Researcher: The starting design is a nanobody against toluene-4-monooxygenase system protein D.

The target sequence is: MKNPVGPILRMGDEVEQVIAAIEDDNPDKEIEVVDRGAYVRVQGEDRVVLTEETLRRYLGSEFEIRSLETMMSSFAGRAITTSGAIVWERISARKAAAAGKGVRA

The nanobody sequence is: EVQLVESGGRLVRTGGSLRLSCAASGSISGIDLMGWFRQAPGKEREVVALINTLNGPAWHADFVKGRFTISRDNAKNTVYLQMNSLKPEDTAVYYCAADDYVTLKLYWGQGTQVTVSS

How does it sit?

Modeller: All structures and binding outcomes here are computed, not measured. Numbering is sequential along each chain, without an antibody scheme.

In CDR3, D99 forms salt bridges with target R36 and R41 and a hydrogen bond to target Y39, while Y101, L104 and L106 rest against target P4, V34 and R36, respectively. In CDR1, D32 pairs with target R41, and L33 touches target I8 and Y39. CDR2 meets target Y39 and the stretch from S73 to G77, and framework V47 touches target A38.

Researcher: Binder Y101 touches target P4 and hydrogen-bonds to Q43 through its backbone. Could Y to Q at position 101 boost binding?

Modeller: No, predicted binding stays level. Glutamine keeps both contacts, suggesting the ring is dispensable. The starting sequence remains the working design, which changes only when a candidate improves on it.

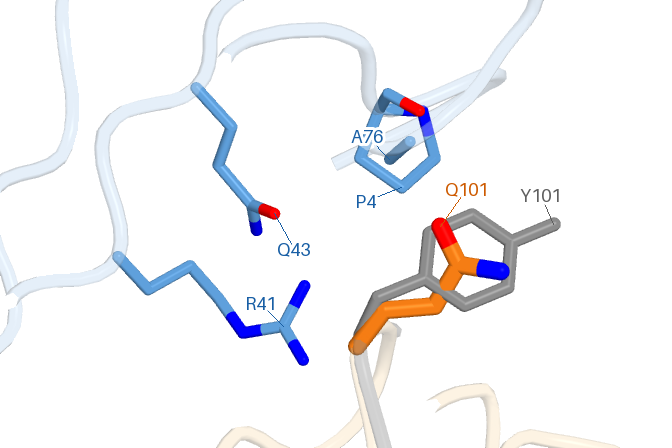
Y to Q at position 101, with the old side chain gray, the new one orange, and target P4, R41, Q43 and A76 blue. The close-ups each come from a single predicted structure, whose polar contacts are dashed; the text goes by what most predictions agree on, which may be fewer bonds.

Researcher: Binder D99 engages target R36, R41 and Y39. Is D to E at position 99 a gain, a loss or neutral?

Modeller: A predicted loss. Glutamate keeps those bonds and adds packing against target Y39, while binder V102 reaches target P4. The contacts don't explain the drop; perhaps the longer side chain fits with strain.

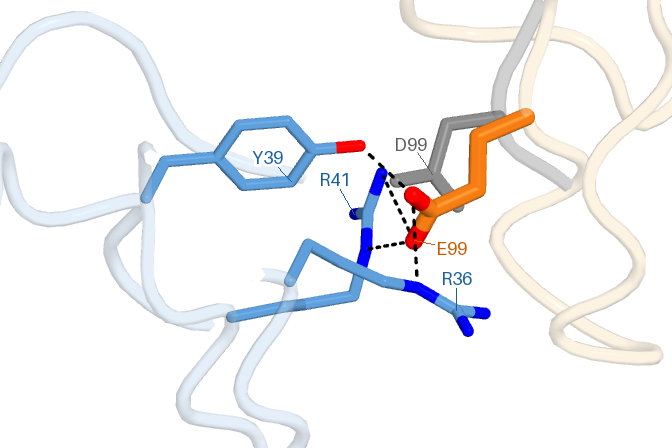
D to E at position 99, with target R36, Y39 and R41.

Researcher: Binder I31 has no lasting target contact. Quick check on I to L at position 31: gain, loss or wash?

Modeller: A computed wash. Leucine makes no lasting contact either, so the change in branching probably goes unnoticed.

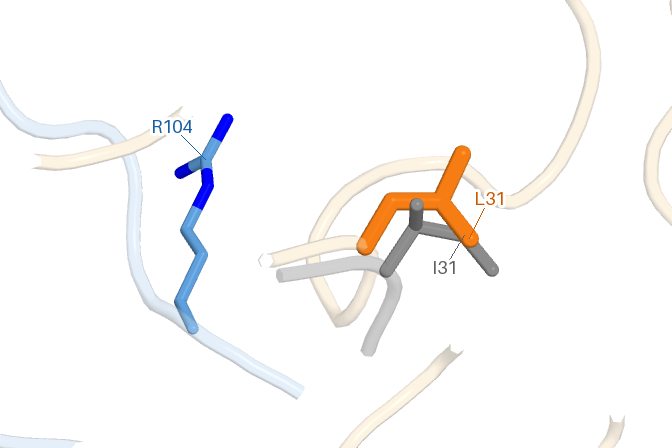
I to L at position 31, with target R104.

Researcher: Binder N52 hydrogen-bonds to target S74 and the backbone of F75. Should I prioritize N to W at position 52?

Modeller: No, predicted binding falls sharply. Tryptophan bonds to and presses against S74 but loses the F75 bond. A compact amide probably suits this strand better than a bulky ring.

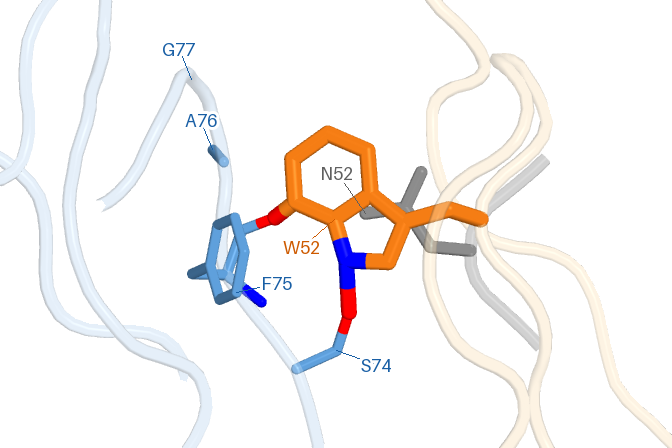
N to W at position 52, with target S74, F75, A76 and G77.

Researcher: Binder L104 lies against target V34, its backbone bonded to R36. What happens with L to K at position 104?

Modeller: Binding is expected to deteriorate. Lysine keeps those contacts and adds packing and a salt bridge with target E32. That pairing may not repay the cost of drawing a charge out of water beside a valine.

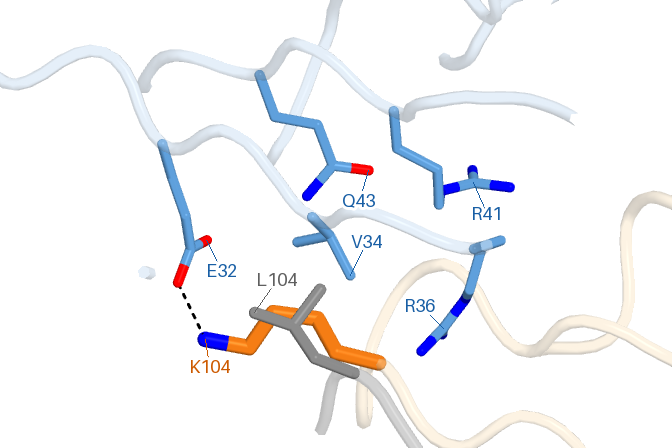
L to K at position 104, with target E32, V34 and R36.

Researcher: Back to binder D99, with its bonds to target R36, R41 and Y39. Could D to S at position 99 strengthen binding?

Modeller: No, predicted binding drops steeply, and the candidate has no reliable placement on the target. Serine is short and neutral, so losing the salt bridges is the likely cause.

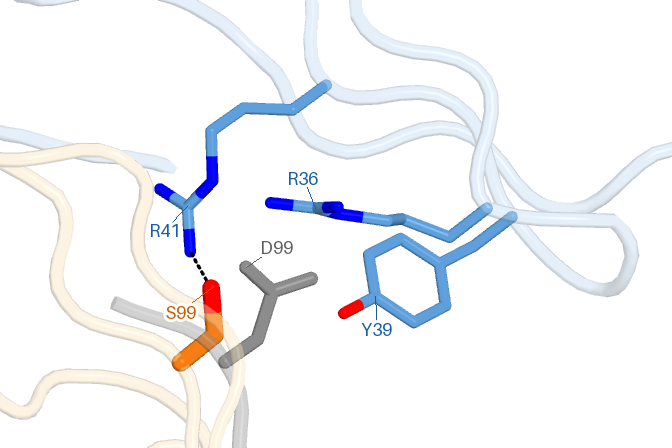
D to S at position 99, with target R36, Y39 and R41.

Researcher: Binder S29 has no stable partner on the target. How would you label S to T at position 29?

Modeller: Neutral, as modelled. Threonine finds no partner either, so its extra methyl seems to add nothing.

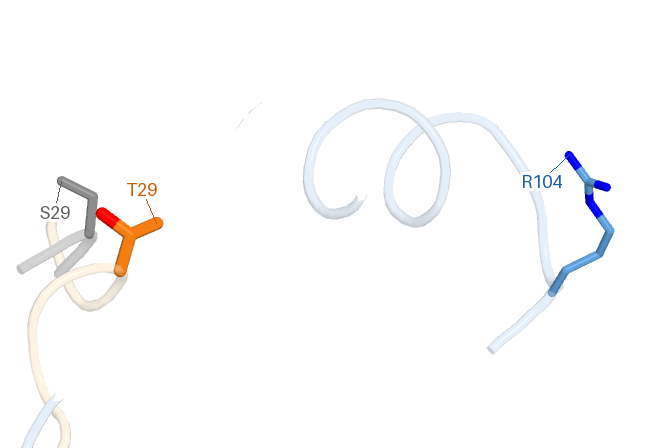
S to T at position 29, with target R104.

Researcher: For that same unengaged serine, is S to D at position 29 a gain, loss or wash?

Modeller: A predicted wash. Aspartate forms no persistent contact, so its charge probably stays in water.

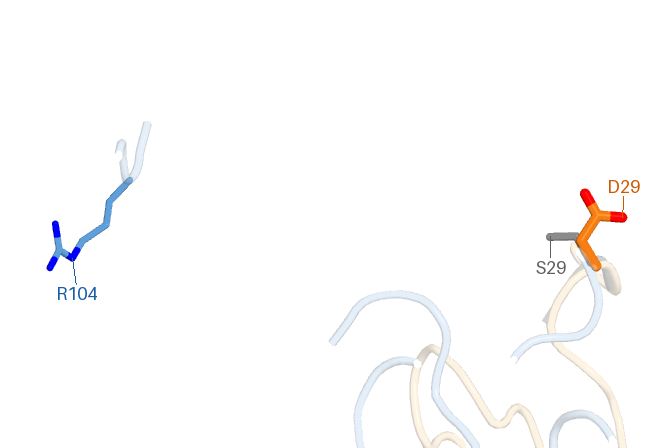
S to D at position 29, with target R104.

Researcher: Binder L50 leans on target Y39. Is L to G at position 50 worth prioritizing?

Modeller: No, computed binding falls. Glycine loses the contact, probably leaving the tyrosine ring without some of its hydrophobic cover.

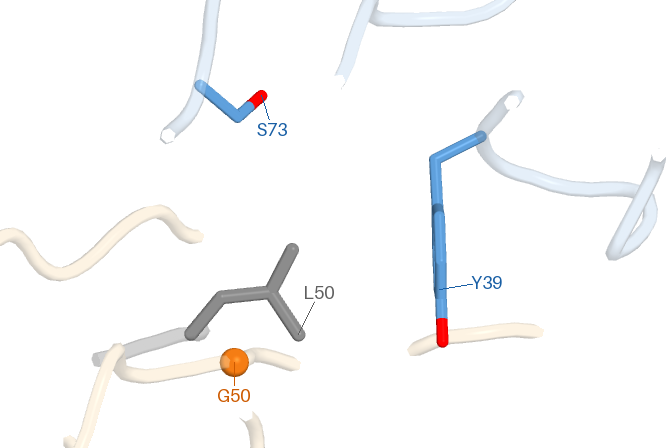
L to G at position 50, with target Y39 and S73.

Researcher: Binder P57 sits against target F75. What does P to R at position 57 do?

Modeller: Predicted binding improves, and the swap enters the working design. Arginine still touches target F75 and adds a salt bridge to E69 and a hydrogen bond to the M72 backbone. Binder Y101 also gains contact with target R41. Arginine's long stem probably preserves packing while bringing positive charge toward the glutamate.

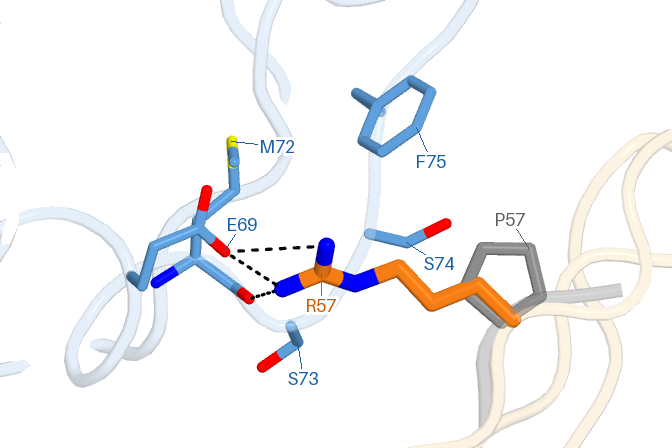
P to R at position 57, with target E69, M72 and F75.

Researcher: Binder Y101 now touches target P4 and R41, its backbone still bonded to Q43. Could Y to A at position 101 boost binding?

Modeller: Yes, modelled binding rises, and A101 joins R57 in the working design. Alanine gives up R41 but retains P4 and Q43, and binder V102 settles against target P4. The backbone bond needs no ring, and a small side chain may let the loop sit more comfortably than tyrosine or glutamine does.

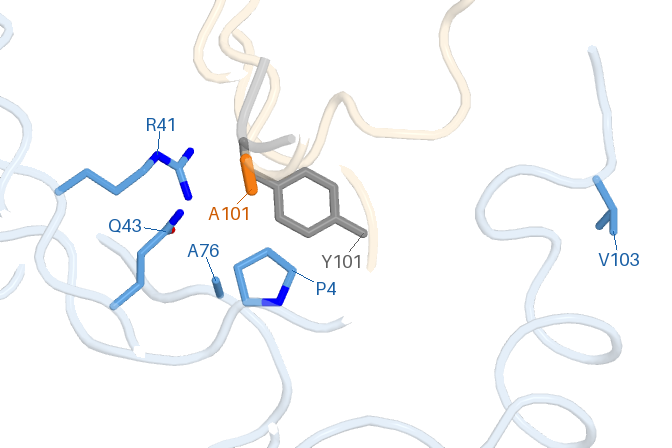
Y to A at position 101, with target P4, R41 and Q43.

Researcher: Binder S29 now grazes target G102. Is S to I at position 29 a gain, a loss or neutral?

Modeller: Neutral in the prediction. Isoleucine rests on target G102, the backbones of binder I29 and I31 bond to target K101, and binder L54 meets target I91. The target's terminal loop may be too mobile for contacts there to count for much.

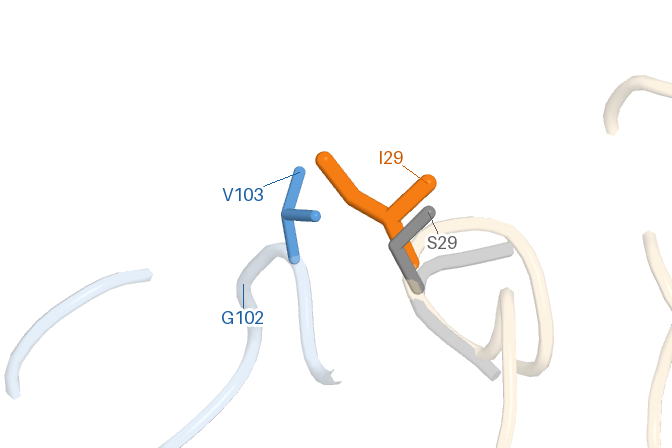
S to I at position 29, with target G102 and V103.

Researcher: So binder S29 stays, just brushing target G102. S to N at position 29: gain, loss or wash?

Modeller: An expected wash. Asparagine holds no lasting contact, again suggesting a peripheral position.

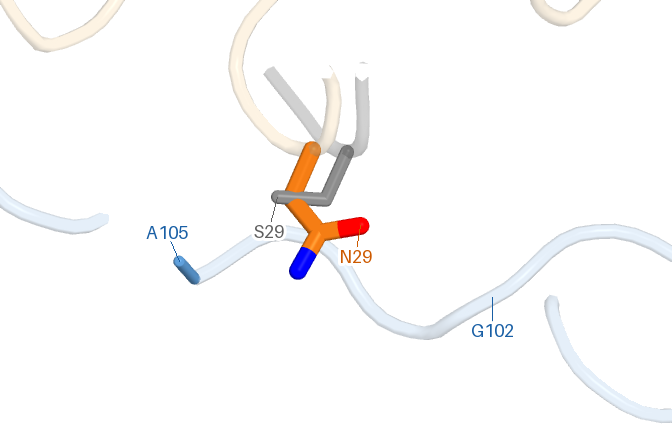
S to N at position 29, with target G102 and A105.

Researcher: Binder R57 engages target E69, M72 and F75. Should I prioritize R to K at position 57?

Modeller: No particular reason; predicted binding is about unchanged, so arginine stays. Lysine only skims F75, without the salt bridge or backbone bond. Length and positive charge may therefore matter more than those particular bonds.

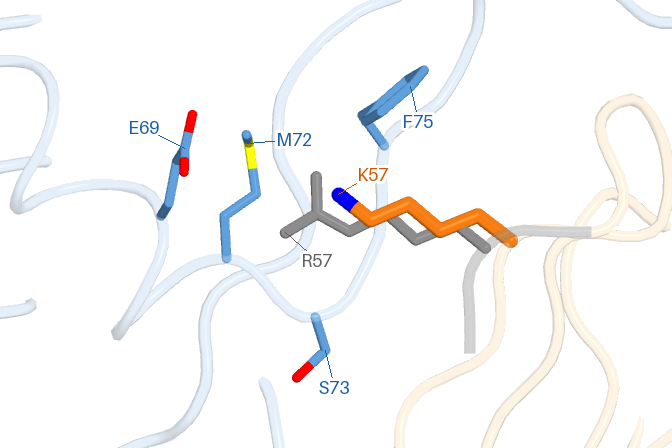
R to K at position 57, with target E69, M72 and F75.

Researcher: Binder L54 rests against target K101. What happens with L to D at position 54?

Modeller: Computed binding stays level. Aspartate loses the contact and forms no stable salt bridge with the lysine, suggesting that this packing contributes little.

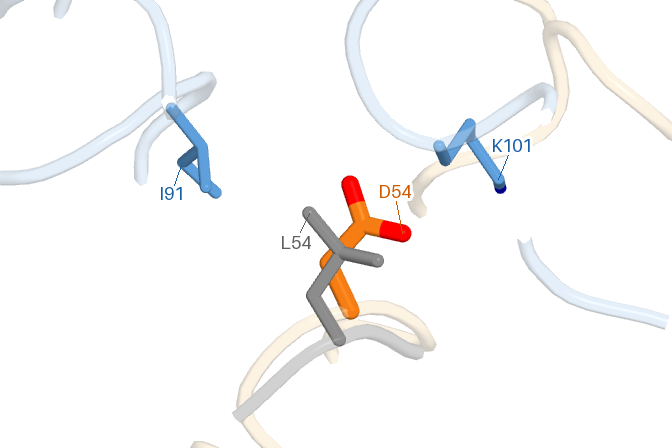
L to D at position 54, with target I91 and K101.

Researcher: Returning to binder R57, against target E69, M72 and F75, could R to A at position 57 help?

Modeller: No, it is predicted to weaken binding. Alanine keeps none of those contacts. Unlike lysine, it gives up both reach and charge, which probably explains the difference.

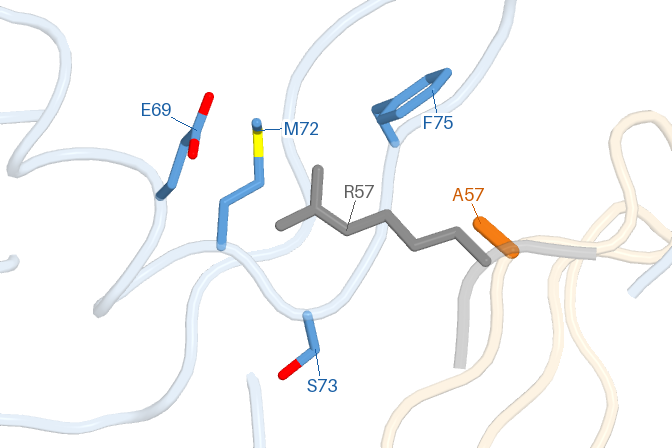
R to A at position 57, with target E69, M72 and F75.

Researcher: Binder L33 nestles against target I8 and Y39. How would you label L to W at position 33?

Modeller: A large predicted loss. No dependable bound arrangement emerges, possibly because tryptophan is too big for the space leucine fills.

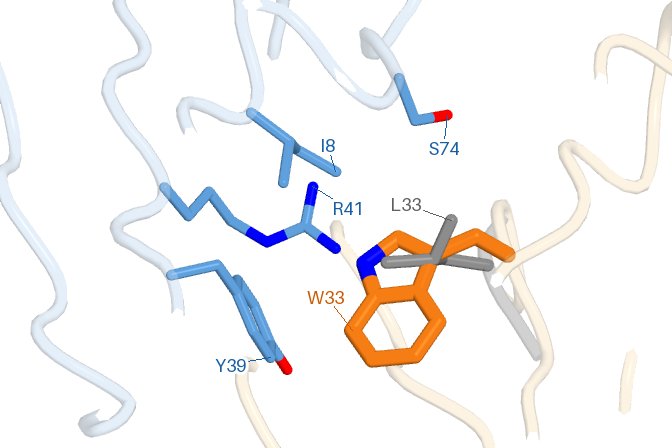
L to W at position 33, with target I8, Y39, R41 and S74.

Researcher: Binder W59 lies against target R10 and S73. W to D at position 59: gain, loss or wash?

Modeller: A predicted gain, and the swap is kept. Aspartate forms a salt bridge with R10 and hydrogen-bonds to S73 while still touching it. Binder R57 also gains a bond to the target's E69 backbone. A carboxylate probably complements this charged, polar patch better than an aromatic ring.

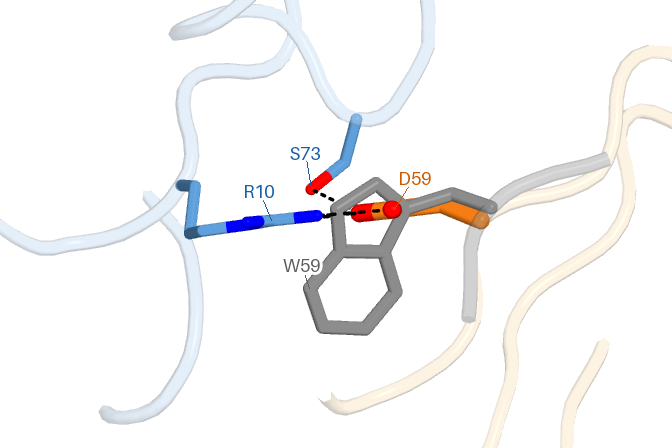
W to D at position 59, with target R10 and S73.

Researcher: Which design is best overall?

Modeller: The one carrying P to R at position 57, W to D at position 59 and Y to A at position 101. Its predicted binding is far better than the starting design's, and its interface is modelled with confidence.

Its sequence is: EVQLVESGGRLVRTGGSLRLSCAASGSISGIDLMGWFRQAPGKEREVVALINTLNGRADHADFVKGRFTISRDNAKNTVYLQMNSLKPEDTAVYYCAADDAVTLKLYWGQGTQVTVSS

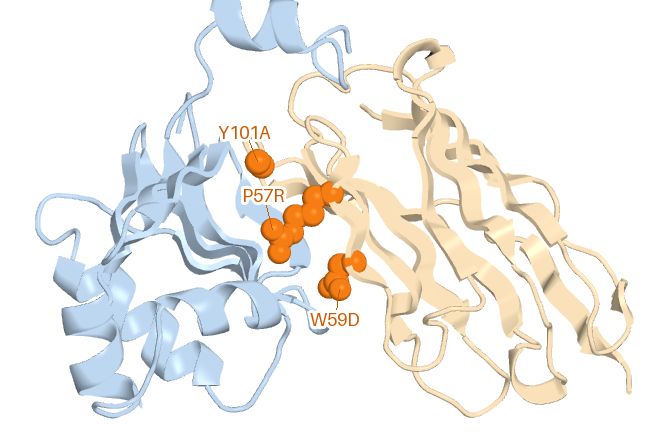
The final complex, with the target pale blue, the binder pale orange and the changed side chains R57, D59 and A101 as orange spheres.

Researcher: What does this target want from a binder?

Modeller: The predictions favor well-placed complementary charges: aspartate at binder position 99 for target R36 and R41, aspartate at 59 for target R10, and arginine or lysine at 57 near target E69. They also favor leucines at binder positions 33 and 50 around target Y39, leucine at 104 against target V34, a compact asparagine at 52 along target S74 and F75, and a small residue at 101, whose backbone bonds to target Q43.

They argue most strongly against tryptophan at binder position 33 or 52 and serine at 99. They also disfavor lengthening the acid at 99, stripping back the side chain at 50 or 57, and putting lysine at 104. The swaps at 29, 31 and 54 make little predicted difference. Extra contacts alone are a poor guide, since size and chemistry also have to suit the site.